Student: How does a binder grip a surface so rich in glutamine, serine and threonine, whose polar groups are already well served by water? That is the problem at this site on a DUF4286 domain-containing protein.

The target sequence is: MILYNITMNVDLRIEREFLRWMKDVHVPDVMNTGLPINNNVLKLLTEIDNGGATYTFQYWFQTMEDFLTYQSRYQSALQQQVADRYTNRYTSFRTLLEEV

The starting nanobody, numbered sequentially rather than by an antibody scheme, is: DVQLVESGGGLVQPGGSLRLSCAASGFIALLGAMGWFRQAPGKEREFIGAIDWWDGRTYYAVSEKGRFTISRDNSKNTLYLQMNSLRPEDTAVYYCAASGWDILSGKAEIYNYWGQGTLVTVSS

In silico complex, binder last:
């Protein structure tokens, strides 16, 4: 299986609203593409000294082909959705992992 | 794997213009920021500027002075550097770089992916 993992450090002043919108709107929109088979939303408990709250948004894909289809058809628009709403209020880092 | 391939380098006369391209391929979903660096012979690598791949915000080195413009075309997965009013001191190898972080920075250590460079020579 393939894991697309997005780590986001968000401004503390918007943390509650950000998490609600991500869980109620953005994560469902990603899942409704039909390509990820599962997701996790996790909060970092051992904070790094970077001034925010850190979350990871994990999307599981059954195959690399499904991830590449997601990347080519949907990922740009969905990432733009987050960028448009929260410009300058977060930093993020993305990783792609394979289950071994 | 993100691969970066620069093109568009070559010989140009002083006062001329040149547009460099950097084609990105592979796992494009990992991109956060992209940038341009250059290295002249015998000098340290110099930051030119960076762009947030998704929202298009740009950040330029203080010394750039408005001659260079960074842009991108998401439909072609391509980063551009437009260079105008070129001078002999602009002669260098120009590098495209990308980061998984969406932080716009001149620190080369933030960039995980690098092209092999394209040579620009400004001479009569």
């Amino acid at each position: 299986m393939i894991l697309y993992n997005i780590t986001m450090n968000v401004d503390l002043r918007i943390e509650r609203e950000f998490l609600r919108w991500m869980k109620d709107v953005h994560v469902p929109d990603v899942m409704n593409t039909g390509l990820p088979i599962n997701n996790n939303v996790l909060k970092l408990l051992t904070e790094i000294d970077n001034g925010g709250a850190t979350y990871t948004f994990q999307y599981w894909f059954q195959t690399m082909e499904d991830f590449l289809t997601y990347q080519s058809r949907y990922q740009s628009a969905l990432q733009q959705q987050v960028a448009d709403r929260y410009t300058n209020r977060y930093t993020s880092f993305r990783t792609l992992l394979e289950e071994v | 794997d993100v691969q970066l391939v620069e093109s568009g380098g070559g010989l140009v006369q002083p006062g001329g213009s040149l547009r460099l391209s950097c084609a990105a391929s592979g796992f494009i979903a990992l991109l956060g920021a992209m940038g341009w660096f250059r290295q002249a012979p015998g000098k340290e690598r110099e930051f030119i500027g960076a762009i947030d791949w998704w929202d298009g915000r740009t950040y330029y080195a203080v010394s750039e002075k408005g001659r260079f413009t960074i842009s991108r075309d998401n439909s072609k997965n391509t980063l551009y550097l437009q260079m105008n009013s070129l001078r002999p001191e602009d002669t260098a190898v120009y590098y495209c770089a990308a980061s998984g972080w969406d932080i716009l920075s001149g620190k080369a250590e933030i960039y995980n992916y690098w092209g092999q460079g394209t040579l620009v020579t400004v001479s009569s």

Tutor: It has to replace that water with its own hydrogen bonds and cover what nonpolar surface it can. All structures and effects here come from computation, not experiment. At the start, the binder's CDR1 loop spans helix and strand residues of the target, CDR2 meets a helix and a loop, and CDR3 lies along a strand. Each variant is compared with the current lead, the best design so far.

Student: The binder's Ala29 rests against target Tyr4, Gln71 and Gln75, and its backbone hydrogen-bonds to the first two. What does A29L do?

Tutor: It is predicted to weaken binding greatly. No reliable bound arrangement emerges, perhaps because leucine crowds a spot where the backbone must approach closely.

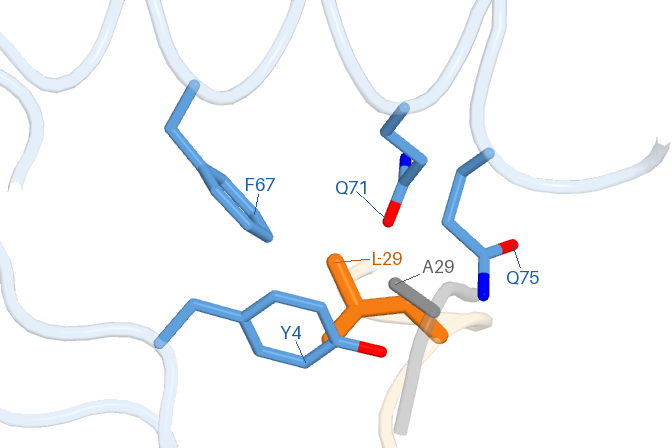
A29L is shown with the old side chain gray, the new one orange, and target Tyr4, Phe67, Gln71 and Gln75 blue. Here and below, any dashes link polar atoms that lie close in one sampled model; the discussion ignores those that don't recur across predictions.

Student: Next door, the binder's Leu30 lies against target Arg94 and Thr95. How does L30Q fare?

Tutor: The prediction is a much less stable complex, with no dependable placement of the nanobody. Leucine probably covers the nonpolar parts of those side chains better than an amide can.

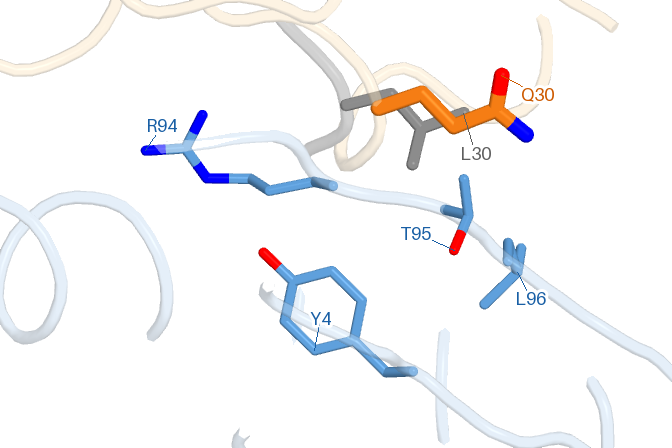
L30Q is shown beside target Tyr4, Arg94, Thr95 and Leu96.

Student: And L30N, a shorter amide in place of the same leucine?

Tutor: Predicted binding again weakens sharply, and the pose is uncertain. Asparagine branches much as leucine does, which suggests that nonpolar character matters beyond shape.

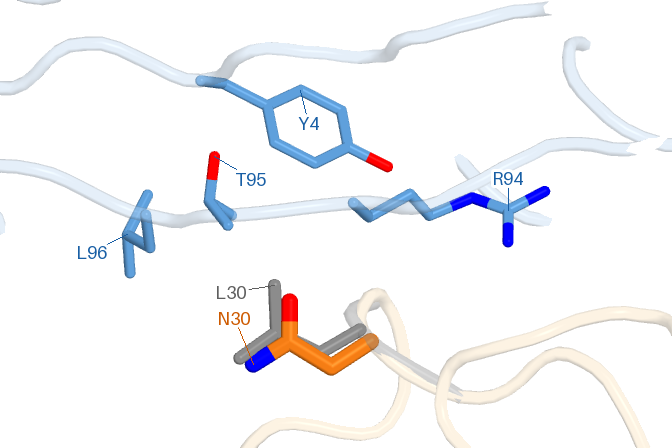
L30N appears with target Tyr4, Arg94, Thr95 and Leu96.

Student: What about A29Q, where the alanine meets target Tyr4, Gln71 and Gln75?

Tutor: That is predicted to destabilize the complex severely, leaving no trustworthy contacts. Since polar glutamine and nonpolar leucine both suffer, size is the likelier problem.

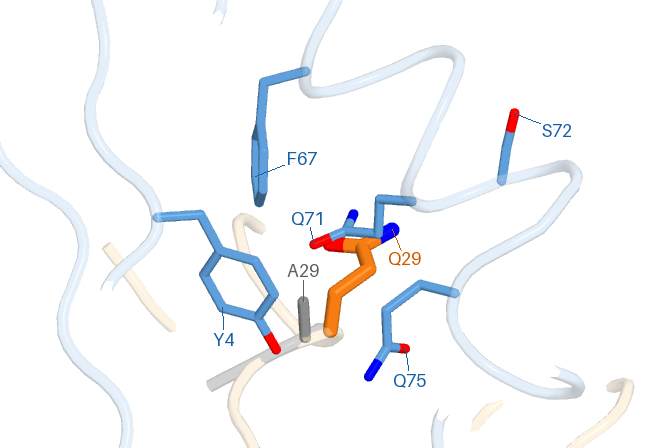
A29Q is overlaid on the earlier pose, near target Tyr4, Gln71 and Gln75.

Student: A29Y+L30G+W54F+D102V alters both those positions and two more. The binder's Trp54 touches target Gln75, Ser76 and Gln79, while its Asp102 touches target Thr91 and hydrogen-bonds to Ser92. What happens?

Tutor: Binding is predicted to be far weaker, with no settled pose. Bulk at 29 and the missing leucine are plausible causes, but the four changes cannot be separated.

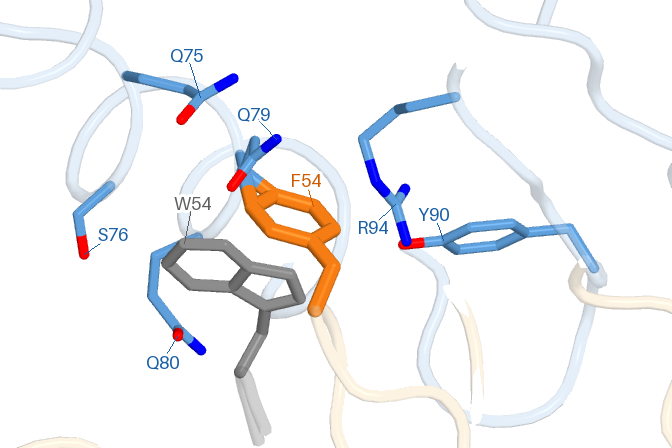
W54F is shown among target Gln75, Ser76, Gln79 and Gln80.

Student: Take D102Y alone. The aspartate bonds to both the side chain and backbone of target Ser92.

Tutor: A large destabilization is predicted, and the nanobody cannot be placed with confidence. An aromatic ring probably cannot reproduce the compact carboxylate's bonds to that strand.

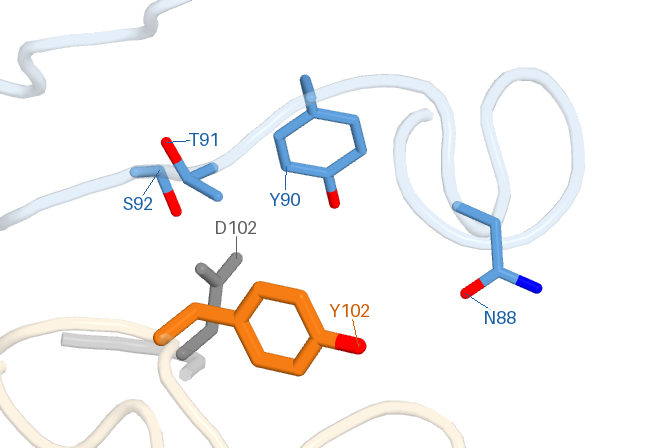
D102Y is overlaid on the earlier pose, beside target Tyr90, Thr91 and Ser92.

Student: The binder's Leu31 only grazes target Arg94. What comes of L31I?

Tutor: It is predicted to strengthen binding, and this variant becomes the current lead. Isoleucine makes the same glancing contact, so the contacts do not explain the gain.

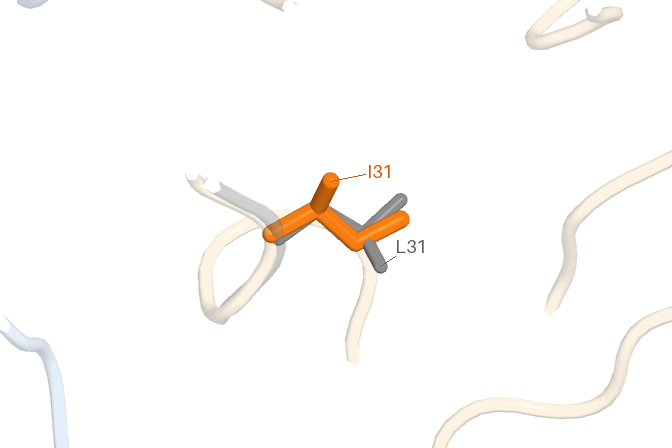
L31I is shown with no target residue close enough to draw.

Student: On that background comes L30Y+G32Q+R57K+D102K. Besides the strand contacts at 30 and 102, this involves binder Gly32, which brushes target Arg94, and binder Arg57, which hydrogen-bonds to target Asn88.

Tutor: Together they are predicted to destabilize the complex greatly, and no clear pose remains. Positions 30 and 102 are each sensitive alone, so either might contribute.

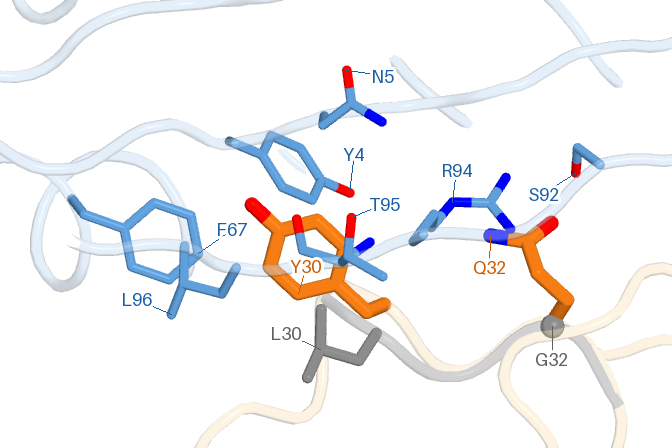
L30Y and G32Q are overlaid on the earlier pose, near target Tyr4, Arg94 and Thr95.

Student: What if only the arginine against target Asn88 changes, as in R57L?

Tutor: Predicted binding weakens. Leucine scarcely reaches target Thr87 and Asn88, although binder Leu30 gains contact with target Leu96. Losing the hydrogen bond and close fit probably outweighs that addition.

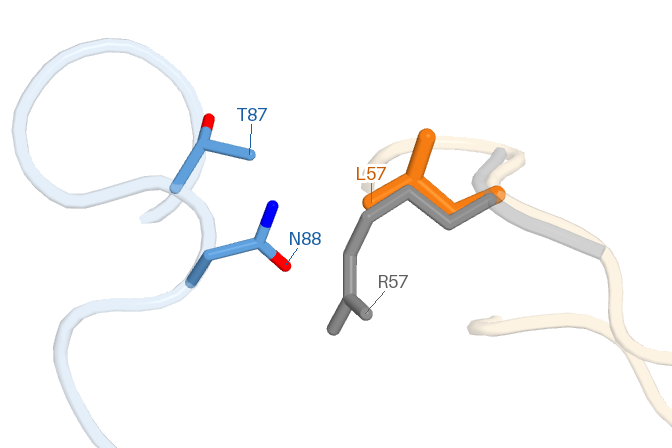
R57L is shown beside target Thr87 and Asn88.

Student: The binder's Phe27 sits against target Met64, Leu68 and Leu96. How does F27S do?

Tutor: The complex is predicted to be far less stable, with its arrangement unresolved. Those three residues form a hydrophobic patch that a small polar serine presumably cannot cover.

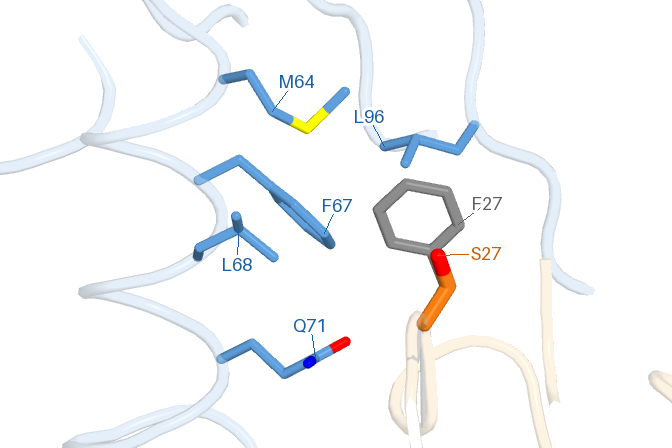
F27S is overlaid on the earlier pose, with target Met64, Leu68 and Leu96.

Student: And G32W, at the glycine that just brushes target Arg94?

Tutor: It is predicted to weaken binding drastically, with no credible pose. There may be no room for an indole, or the loop may need glycine's backbone freedom. A position with little contact is not necessarily free to vary.

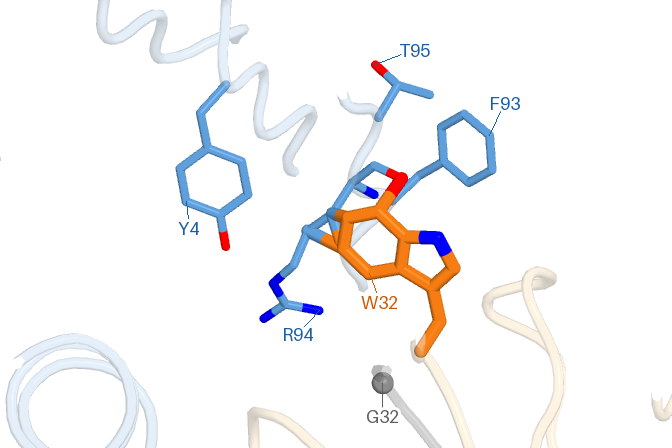
G32W appears near target Tyr4, Phe93, Arg94 and Thr95.

Student: A29F+W54F+R57K+G100V combines the two helix-facing positions, the partner of target Asn88, and binder Gly100, which skims target Ser92, Phe93 and Arg94. What is the result?

Tutor: Much weaker binding is predicted. Binder Phe29 reaches additional target residues, Phe67, Arg94, Thr95 and Leu96, but binder Phe27 loses Leu96 and binder Leu30 loses Arg94 and Thr95. The ring seems to displace its neighbors. Elsewhere in the binder, Phe54 retains only target Gln79, Lys57 bonds to target Thr87, and the Val100 backbone bonds to target Arg94. No single change can be assigned the loss.

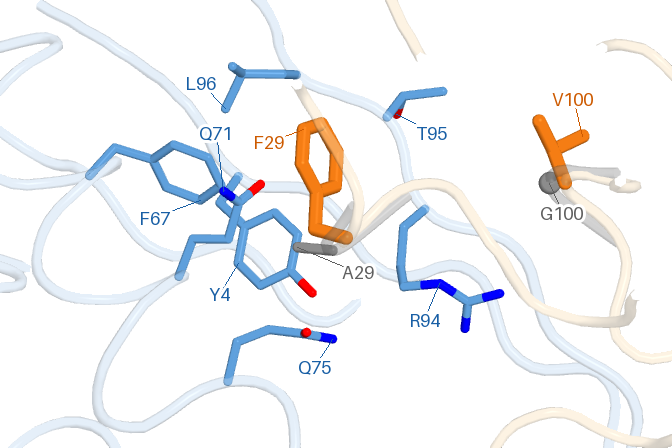
A29F and G100V are shown with target Tyr4, Phe67, Arg94 and Leu96.

Student: How about L30W+I31Q+W54L+R57M? The first two old residues lie by target Arg94, the tryptophan along the helix at target Gln79, and the arginine against target Asn88.

Tutor: This set is predicted to destabilize the complex badly. Without a reliable pose, I can only suspect the cost of disturbing several contact points at once.

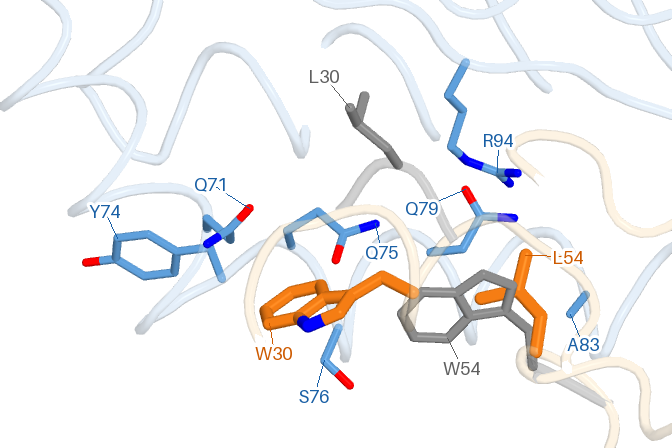
W54L and L30W are overlaid on the earlier pose, near target Gln75, Gln79 and Arg94.

Student: R57T offers a hydroxyl in place of the arginine bonded to target Asn88. What follows?

Tutor: A less stable complex is predicted. Threonine makes only marginal contact with that asparagine. As with leucine, the side chain probably lacks a donor with enough reach.

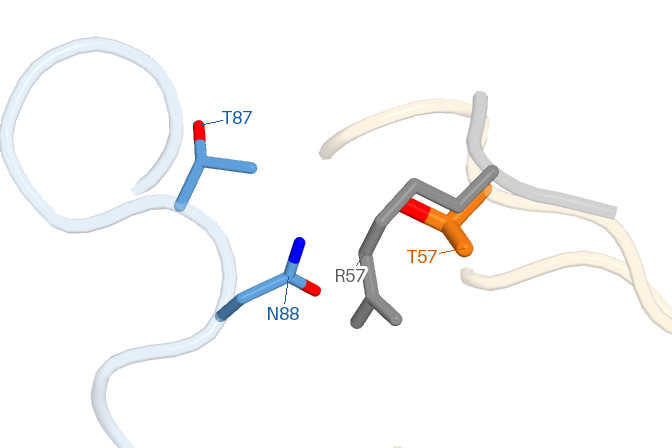
R57T is shown next to target Thr87 and Asn88.

Student: Consider I28Y+W54Y+G100V+D102M. Binder Ile28 touches target Gln71 and bonds to it through the backbone. The tryptophan lies on the helix, and the glycine and aspartate sit by target Ser92.

Tutor: The combination is predicted to stabilize the complex, so all four changes enter the current lead. Binder Tyr54 hydrogen-bonds to target Gln75 and touches Gln79 and Arg94. Binder Tyr28 and Val100 keep much the same contacts as their predecessors. Binder Met102 adds target Tyr90 and a backbone bond to Thr91, but loses the side-chain bonds to Ser92. Binder Asn74 also gains a bond to target Gln80, while binder Ile103 leaves target Thr91. The new hydroxyl at 54 may help, though its share is not isolated.

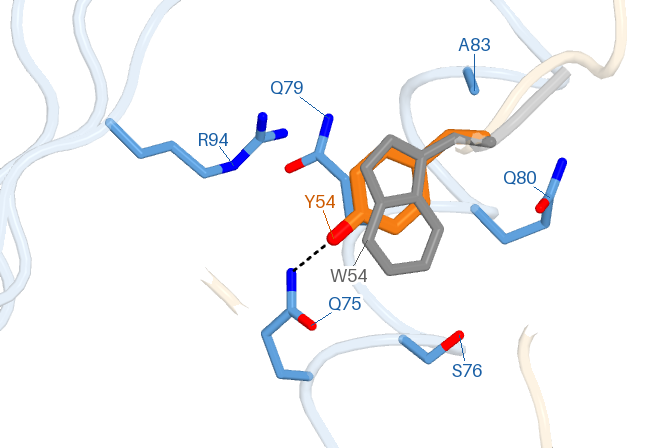
W54Y is shown among target Gln75, Gln79, Gln80 and Arg94.

Student: From there, what does Y28T+A29F+Y54F+M102D do? The first two positions contact target Gln71, the third bonds to target Gln75, and the methionine lies along target Tyr90 to Ser92.

Tutor: It is predicted to weaken binding. Binder Phe29 again spreads onto the strand, while binder Phe27 and Leu30 lose the same contacts as before. Binder Thr28 keeps only its backbone bond, Phe54 lacks the bond to target Gln75, and Asp102 regains its bonds to target Ser92. The repeated displacement suggests crowding at 29, without proving it responsible.

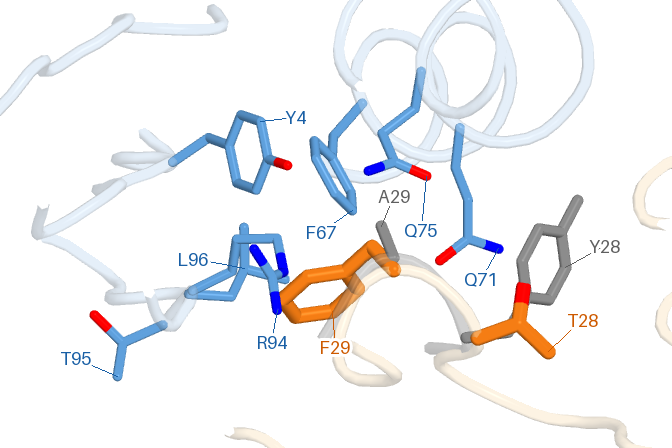
A29F and Y28T appear with target Tyr4, Gln71, Arg94 and Leu96.

Student: And M102D by itself, replacing the methionine along that strand?

Tutor: Predicted binding strengthens, making this the current lead. Aspartate restores the bonds to the side chain and backbone of target Ser92, which probably suit this polar strand better than methionine's packing. Binder Asp55 gains a bond to target Thr87, and binder Asn74 loses its bond to target Gln80. So an improving combination can carry an unfavorable change, and the reverse.

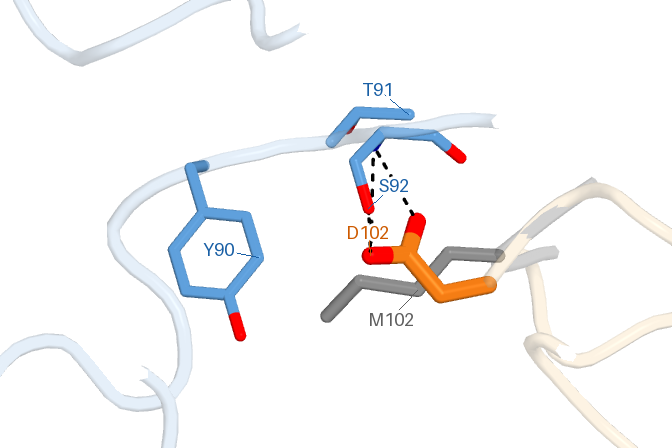
M102D is shown beside target Tyr90, Thr91 and Ser92.

Student: Binder Val100 makes only light contact with target Ser92, Phe93 and Arg94. What about V100R?

Tutor: That is predicted to destabilize the complex heavily, and no convincing pose is found. A long cation may be crowded here or repelled by target Arg94, problems that glycine and valine would avoid.

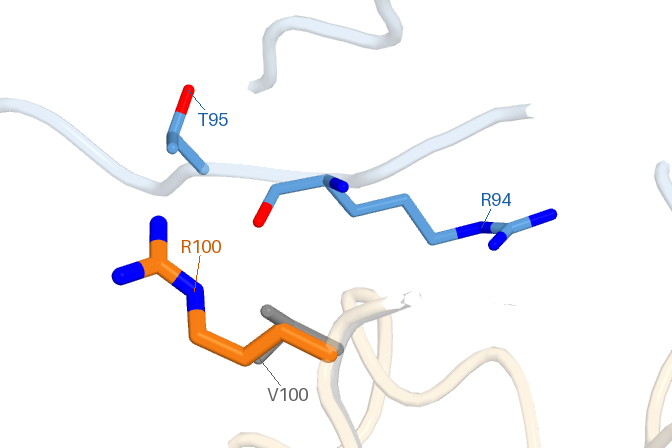
V100R is overlaid on the earlier pose, near target Arg94 and Thr95.

Student: Binder Tyr54 bonds to target Gln75 and leans on Gln79. How does Y54Q compare?

Tutor: Weaker binding is predicted. Glutamine touches target Gln79 and Arg94 and keeps the backbone bond to Gln80, but the Gln75 bond disappears. Binder Arg72 gains a bond to target Gln80, while binder Asp55 loses its bond to target Thr87. Tyrosine's rigid ring probably positions a polar group where glutamine does not.

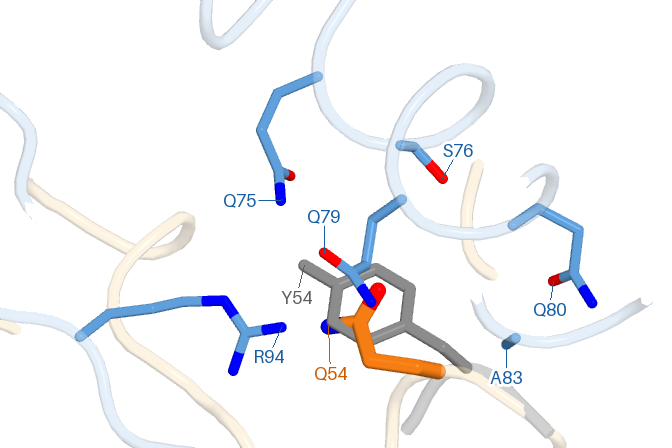
Y54Q is shown among target Gln75, Gln79, Gln80 and Arg94.

Student: Which design ranks highest overall?

Tutor: The one carrying I28Y+L31I+W54Y+G100V, with Asp102 as at the start. It is predicted to bind far more strongly than the starting nanobody, and its interface is modelled with confidence.

Its sequence is: DVQLVESGGGLVQPGGSLRLSCAASGFYALIGAMGWFRQAPGKEREFIGAIDWYDGRTYYAVSEKGRFTISRDNSKNTLYLQMNSLRPEDTAVYYCAASVWDILSGKAEIYNYWGQGTLVTVSS

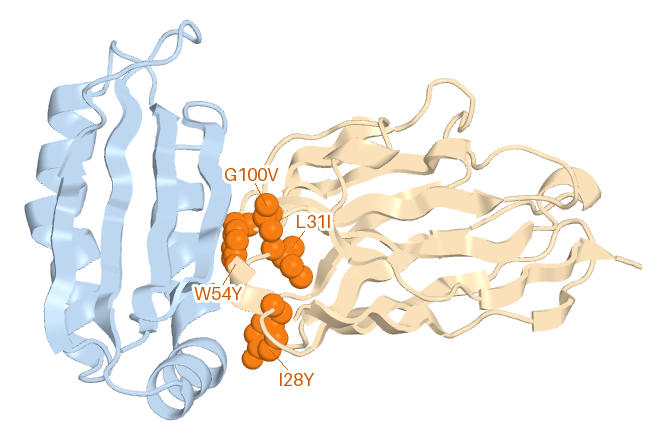
The whole final complex shows the target in pale blue and the binder in pale orange, with side chains that differ from the start as orange spheres.

Student: So what does this target want from a binder?

Tutor: In CDR1, the predictions favor hydrophobic side chains around a small one: Phe27 on the target's Met64, Leu68 and Leu96, Leu30 on its Arg94 and Thr95, and Ala29 where the binder's backbone bonds to target Tyr4 and Gln71.

Elsewhere they favor polar groups with suitable reach: binder Tyr54 for target Gln75, binder Arg57 for target Asn88, and binder Asp102 for target Ser92, flanked by Trp101 and Ile103 against the target's Phe93 and Thr91. The binder's Ile31 is preferred for unclear reasons, and its Tyr28 and Val100 have support only as part of a combination.

They disfavor bulk at binder positions 29 and 32, small or amide-bearing polar replacements for Phe27 and Leu30 respectively, shorter side chains at 57, arginine at 100, and giving up the carboxylate at 102. Extra contacts appear to be worth little when they displace those a neighbor already makes.